# Reading a nanobody interface with a nuclear transport factor 2 family protein

The starting design is a 117-residue nanobody that lies across strands and a helix of its target, a nuclear transport factor 2 family protein.

Target sequence: MTSDERLSTAVDIYFRALHGCDGDLLDAVFHPTASLFDVDDGYVRVDPYPIWRQEVVSRPSPAAAGQQRDDNVVAVHWLSASCATVHVRLRILDQIFVDHLSFVLDDGRFRIVAKTWHLERTT

Starting nanobody: QVQLQESGGGLVQAGGSLRLSCKASGITLDLMKMTWYRQAPGKERELVALILDEEHRLTVDSVKGRFTISRDNVQNTVYLEMNNLKPEDTAVYYCNARDIITHKSYWGQGTQVTVSS

This is the structural model for those sequences.
């Protein structure tokens, strides 16, 4: 399996996890030590993955509401065969998010070690 | 008008205890992820503790076992219980609330904690 195929698999797991609000799929693609970051009113906010994971699983899911997936990869930037950043866009219900996902190769699978994100708009 | 008001800071000797409160008005806290941050002079604002619900809370390693976060949704208040305080805990402590659905976020003005040796 090529690095491109491994990365594509990991990104698809991420999209499926958010579409279903699925904690097991999140655990399959996130490194357990990962952190999520955004900027709020000029201040950086940090969310450790274990708490953000539980926040996701407690929300109404697009899948349960009958929404089709609406997500895409915007860009991929490789630092090496084992390290890449992926710019994605995705809809969760009436919200459009843009993310930078930092992936590292961990035991044959790409895992997210950092996510920076922005709520781009509400429709 | 939404407001978060921190209180309970002050001057305390090393080894002492303080209880910080963050009282909300204009919103209810029951769908909010509540977080305490702190900022020491000349340093970046850093995460201290957060609470989503009674079963999902976290404290950072540097304060683990000494600080406890809790919430009282009836009183619309989040607490930070601080025990065995050290001089390196000296900082302004800030409360943040984020709605887990809309992602709307609010910050308090902060409360000063000073731990003398």
């Amino acid at each position: 399996m090529t690095s491109d195929e491994r990365l594509s698999t990991a990104v698809d797991i991420y999209f499926r996890a958010l579409h279903g609000c699925d904690g097991d799929l999140l655990d399959a693609v996130f490194h357990p030590t990962a952190s999520l970051f955004d900027v709020d009113d000029g201040y950086v906010r940090v969310d450790p993955y274990p708490i953000w994971r539980q926040e996701v699983v407690s929300r109404p899911s697009p899948a349960a509401a009958g929404q089709q997936r609406d997500d895409n990869v915007v860009a991929v930037h490789w630092l090496s065969a084992s390290c890449a950043t992926v710019h994605v866009r995705l809809r969760i219900l009436d919200q459009i998010f843009v993310d930078h996902l930092s992936f590292v190769l961990d035991d044959g699978r790409f895992r997210i070690v950092a996510k920076t994100w922005h709520l781009e708009r509400t429709t | 008008q939404v407001q978060l008001q921190e209180s309970g800071g002050g001057l305390v000797q090393a080894g002492g205890s303080l209880r910080l409160s963050c009282k909300a008005s204009g919103i209810t806290l029951d769908l909010m992820k509540m977080t305490w941050y702190r900022q020491a002079p000349g340093k970046e604002r850093e995460l201290v503790a957060l609470i989503l619900d009674e079963e999902h809370r976290l404290t950072v390693d540097s304060v683990k076992g000494r600080f406890t976060i809790s919430r009282d949704n009836v009183q619309n208040t989040v607490y930070l219980e601080m025990n065995n305080l050290k001089p390196e805990d000296t900082a302004v402590y800030y409360c943040n609330a984020r709605d887990i659905i809309t992602h709307k976020s609010y910050w308090g003005q902060g409360t000063q904690v000073t731990v003398s040796s």

Numbering is sequential along each chain. The binder's framework and CDR3 cover target D40, Y43 and R45, and CDR3 extends to target F97 and W117. CDR2 rests against target P48 and the helix carrying I51, Q54 and E55, while CDR1 approaches target D47.

Every structure and binding outcome here comes from computation, not experiment. Each variant is built on the running best and compared with it.

## CDR3 beside target D40

Problem: Is predicted binding preserved in the S105→H variant?

Solution: Yes, essentially preserved. Histidine keeps serine's hydrogen bond to target D40 and adds packing against target D40 and R45. Binder L47 and L50 lose touch with target P48, which may offset that gain. The starting design remains the running best.

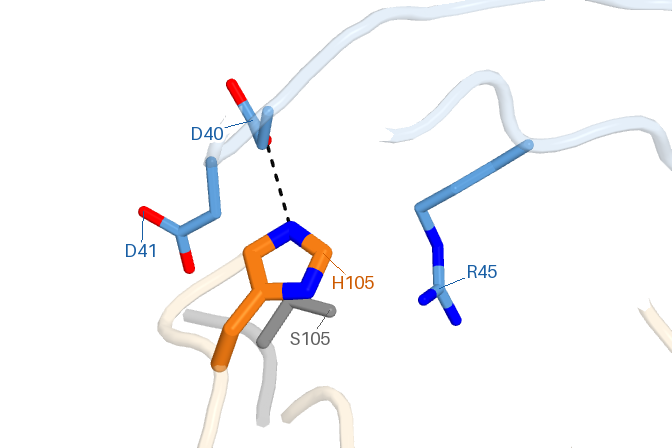
S105→H beside target D40, D41 and R45, with the old side chain gray, the new one orange and target residues blue. Only one of the repeated predictions is pictured each time, with dashes for its possible hydrogen bonds; the text counts only contacts that most of the models share.

## CDR1 and CDR2

Problem: Would L31→D together with L58→H be a step backward?

Solution: No, a predicted step forward. Position 31, in CDR1, makes no lasting target contact with either side chain. In CDR2, L58 touches target P48 and I51, whereas H58 touches only P48. Some packing elsewhere also disappears, so the contacts do not explain the gain, and neither mutation can be credited alone. Both enter the running best.

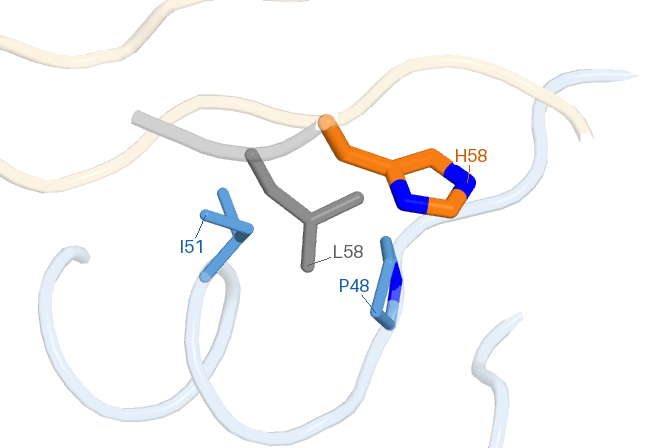
L58→H with target P48 and I51.

Problem: Up, down or flat: predicted binding after H56→F?

Solution: Down, and steeply. Both rings lie against target Q54 on the helix. Histidine's polar ring may suit a glutamine neighbor better, but the contacts show no clear cause for so large a drop. H56 stays.

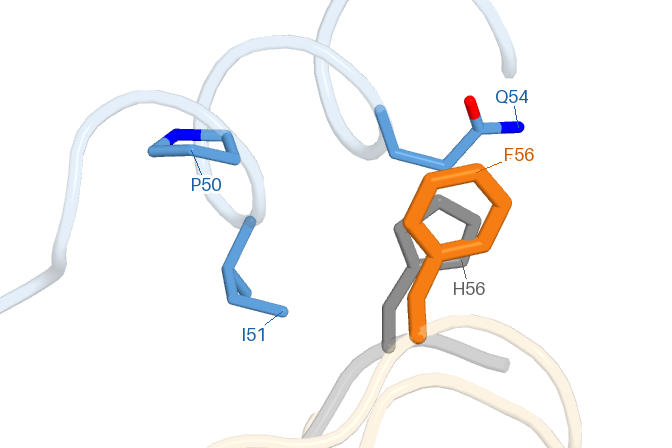
H56→F near target P50, I51 and Q54.

Problem: Does D30→T strengthen, weaken or preserve modelled binding?

Solution: Preserves it, by this estimate. Neither side chain at this CDR1 position engages the target consistently, which probably explains why losing the charge matters little. D30 stays.

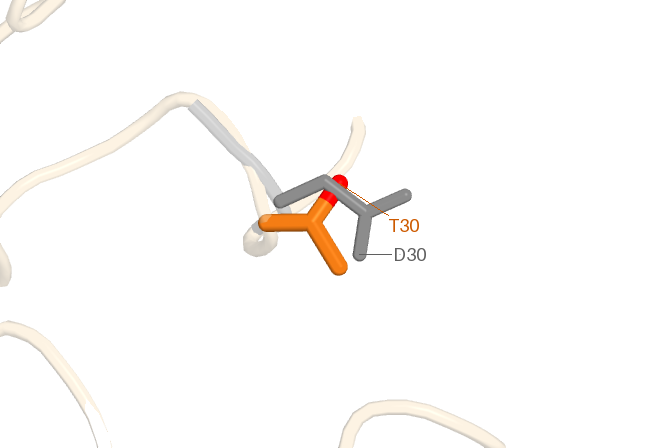
D30→T, with no target residue near enough to draw.

## CDR3 at the target's aromatic patch

Problem: Would you keep the H103→F variant or drop it?

Solution: Keep it; predicted binding improves. Histidine already sits against target F97 and W117. Phenylalanine retains both contacts and adds target R59, with which binder I101 gains a backbone hydrogen bond. A fully nonpolar ring plausibly suits these aromatic neighbors better. F103 joins the running best.

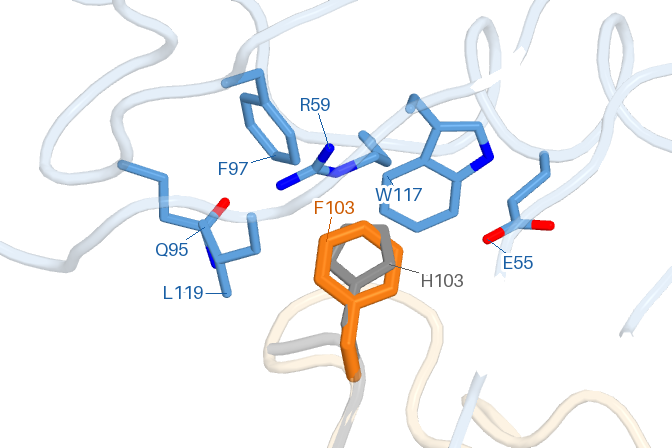
H103→F among target R59, F97 and W117.

Problem: Is predicted binding preserved when L29→I and F103→H are combined?

Solution: No, it is reduced. Position 29, in CDR1, has no regular target contact before or after. H103 still meets target F97 and W117 but hydrogen-bonds to target R59 instead of packing against it. The decline fits the preference for phenylalanine just seen, although L29→I may contribute. Neither mutation is kept.

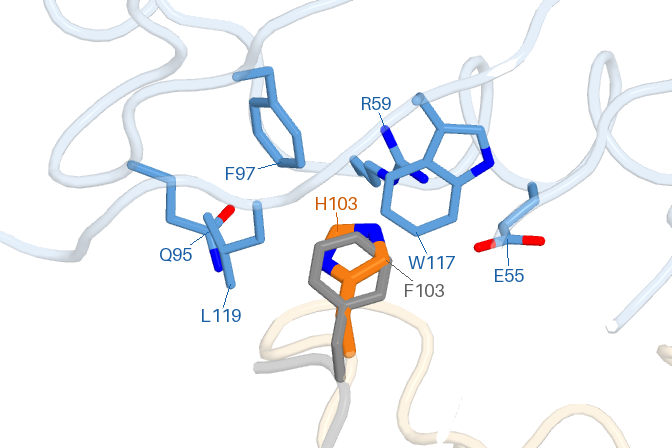
F103→H among target R59, F97 and W117.

Problem: Would F103→G set this binder back?

Solution: Yes, predicted binding worsens greatly. Glycine has no side chain, and the packing against target R59, F97 and W117 vanishes. Binder T35 and N96 also lose hydrogen bonds to target R45. New contacts elsewhere apparently cannot replace a ring on this patch, so F103 stays.

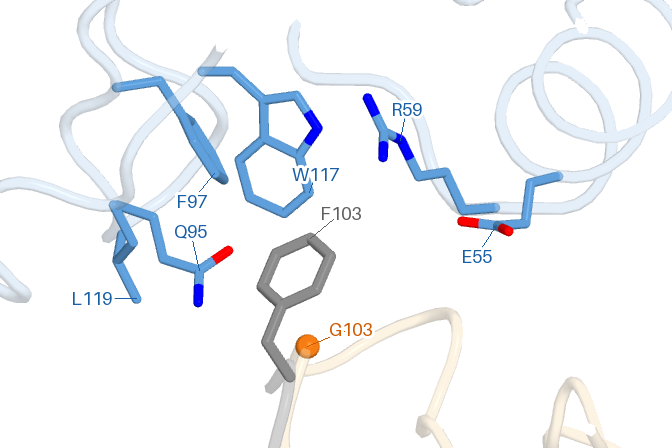
F103→G facing target R59, F97 and W117.

## CDR2 along the target helix

Problem: Up, down or flat: computed binding after H58→E?

Solution: Flat. Glutamate leans on target P48 just as histidine does, suggesting that this contact needs neither a ring nor a particular charge. H58 remains.

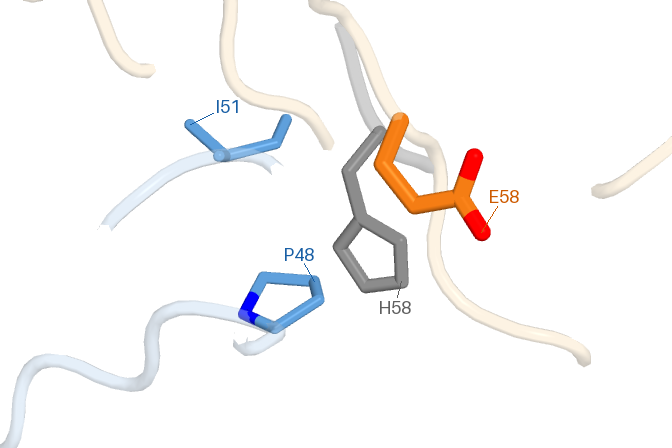
H58→E next to target P48 and I51.

Problem: What is your best estimate of how L52→I affects binding?

Solution: It weakens binding, by this prediction. Leucine lies against target Q54 and E55, while isoleucine meets target I51 and E55. Branching closer to the backbone may keep isoleucine from reaching Q54. L52 stays.

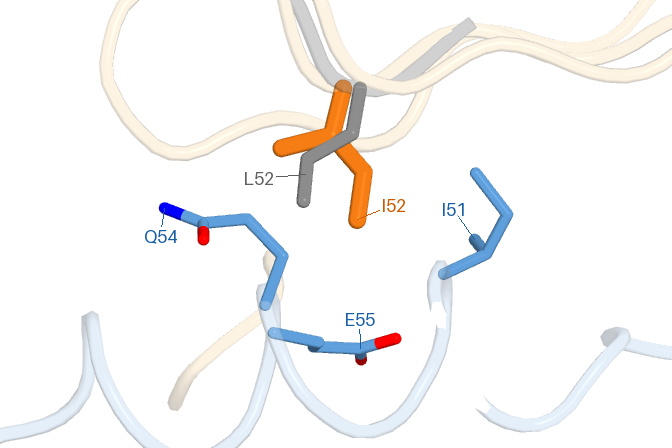
L52→I against target I51, Q54 and E55.

Problem: Would you keep or drop the L52→F variant?

Solution: Either way; predicted binding hardly shifts. Phenylalanine covers target Q54 and E55 as leucine does, which supports the idea that reaching both matters. Binder F103 loses its contact with target R59 at no evident cost. The running best retains leucine.

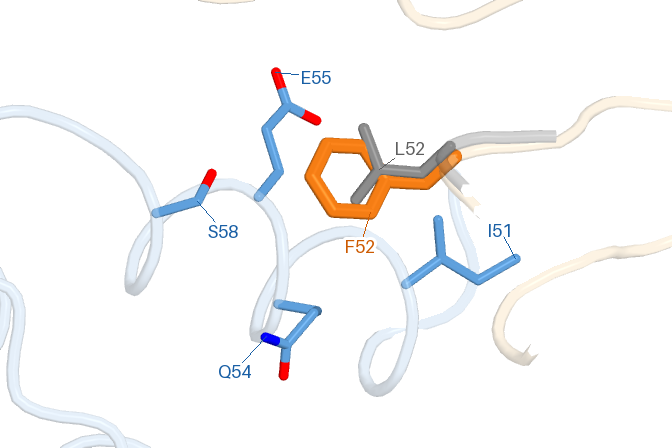
L52→F against target Q54, E55 and S58.

## CDR1 beside target R45

Problem: Is modelled binding preserved in the K33→S variant?

Solution: Preserved and improved. Lysine forms salt bridges with target D47 and E55, but also puts a positive charge near target R45. Serine gives up those bridges and hydrogen-bonds to that arginine instead. Binder R98 now pairs with target D47, and binder Y37 bonds to the backbone of target V44. Relief of repulsion and crowding probably outweighs the lost bridges. S33 enters the running best.

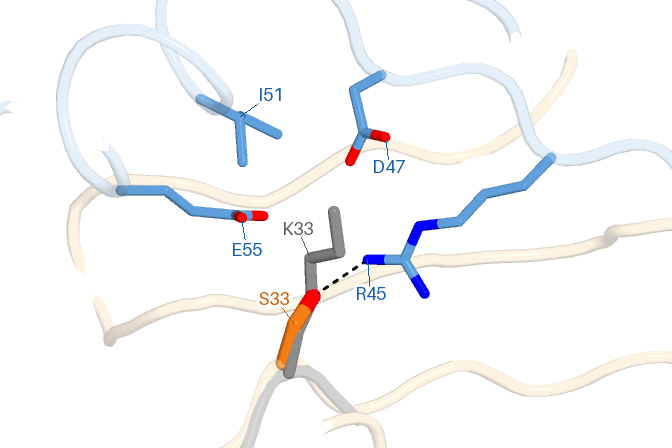
K33→S among target R45, D47 and E55.

## CDR2 around target I51

Problem: Would R57→F be a step backward?

Solution: No, the prediction is more like standing still. Arginine and phenylalanine both only graze target I51, so the ring seems to find little surface to cover. R57 stays.

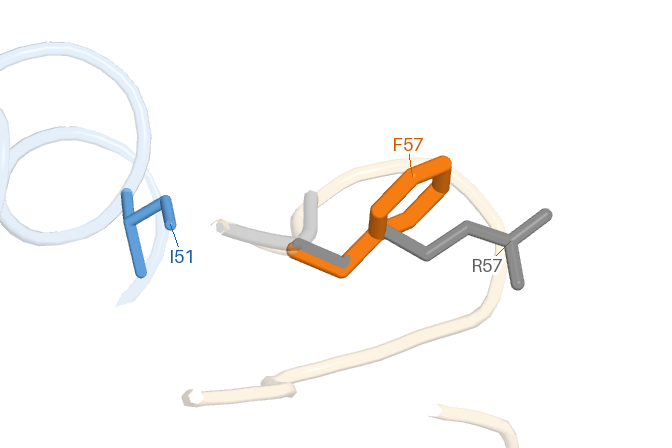
R57→F near target I51.

Problem: Up, down or flat: expected binding after R57→N?

Solution: Flat. Asparagine makes the same marginal contact with target I51. Charged, aromatic and small polar side chains all fare alike, suggesting that this position contributes little. The running best is unchanged.

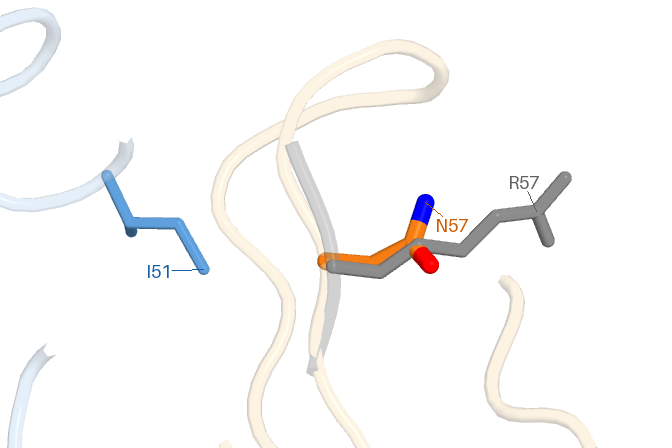
R57→N near target I51.

Problem: With S33 in place, does L52→F strengthen, weaken or preserve predicted binding?

Solution: Preserves it, by this estimate. Leucine now touches target I51, Q54 and E55. Phenylalanine trades target I51 for S58 while holding the other two, and binder H56 picks up I51. Coverage of the helix seems comparable, and L52 stays.

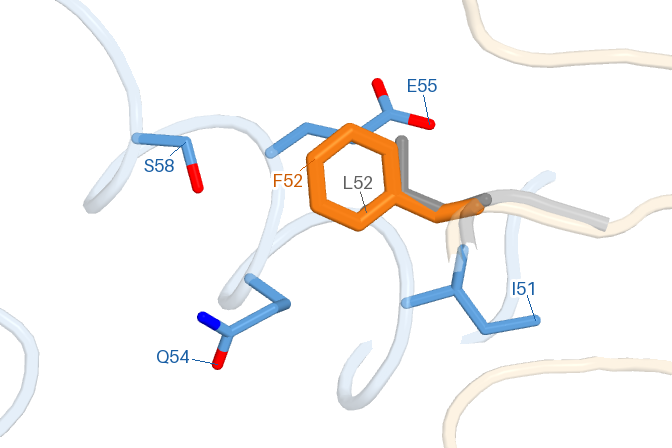
L52→F along target I51, Q54, E55 and S58.

## CDR1 near target R45 and D47

Problem: Would you keep the S33→Y variant or drop it?

Solution: Drop it; predicted binding suffers badly. Tyrosine hydrogen-bonds to target D47 and packs against target D47, I51 and E55. However, serine's bond to target R45 is gone, as is the salt bridge from binder R98 to target D47. Like lysine, tyrosine may be too large for this polar network, however many contacts it makes.

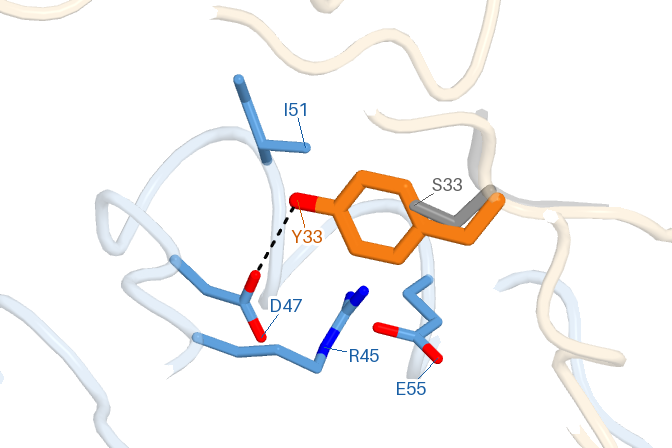
S33→Y among target R45, D47, I51 and E55.

Problem: Is predicted binding preserved after T35→Y?

Solution: No, it is reduced. Threonine in CDR1 hydrogen-bonds to target R45, whereas tyrosine packs against that arginine and bonds to target D47. Binder S33 and L47 lose their contacts with target R45, and binder Y37 loses its bond to target V44. The ring seems to disrupt more than it adds, so T35 stays.

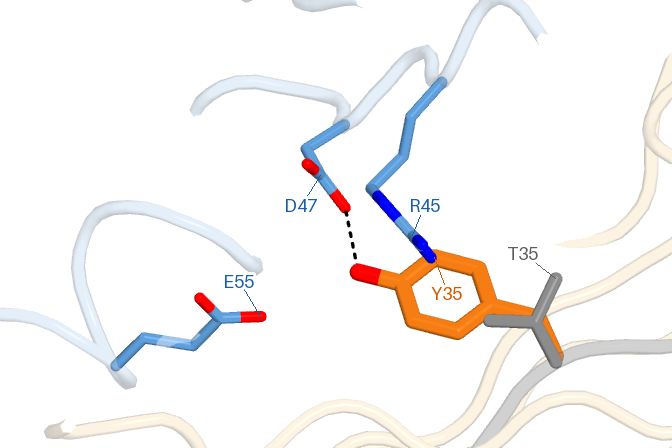
T35→Y near target R45, D47 and E55.

## What the target wants

The overall best design carries L31→D, K33→S, L58→H and H103→F. Its predicted binding is far better than the starting design's, and its interface is modelled with confidence.

Final nanobody: QVQLQESGGGLVQAGGSLRLSCKASGITLDDMSMTWYRQAPGKERELVALILDEEHRHTVDSVKGRFTISRDNVQNTVYLEMNNLKPEDTAVYYCNARDIITFKSYWGQGTQVTVSS

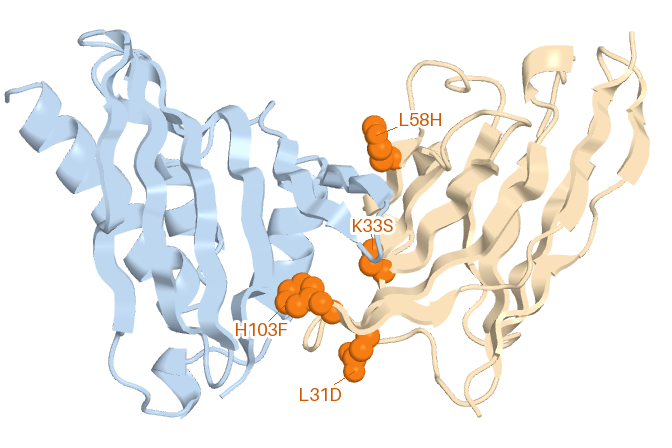
The final complex, with the target pale blue, the binder pale orange and side chains that differ from the start as orange spheres.

The predictions favor a nonpolar ring at binder position 103, against target F97 and W117, and small hydroxyl side chains at 33 and 35, bonded to target R45. Along the target helix, they favor leucine or phenylalanine at binder position 52 and histidine at 56.

In the final model, binder R98 pairs with target D38 and D47, while binder Y37 and W107 and their framework neighbors hold the stretch from target D41 to R45. None of these binder residues is varied, so their side-chain preferences remain untested. Binder positions 30, 57 and 105 tolerate the substitutions tried, and 58 accepts glutamate in place of histidine.

The predictions argue against removing the ring at 103, placing lysine at 33 or tyrosine at 33 or 35, and using isoleucine at 52 or phenylalanine at 56.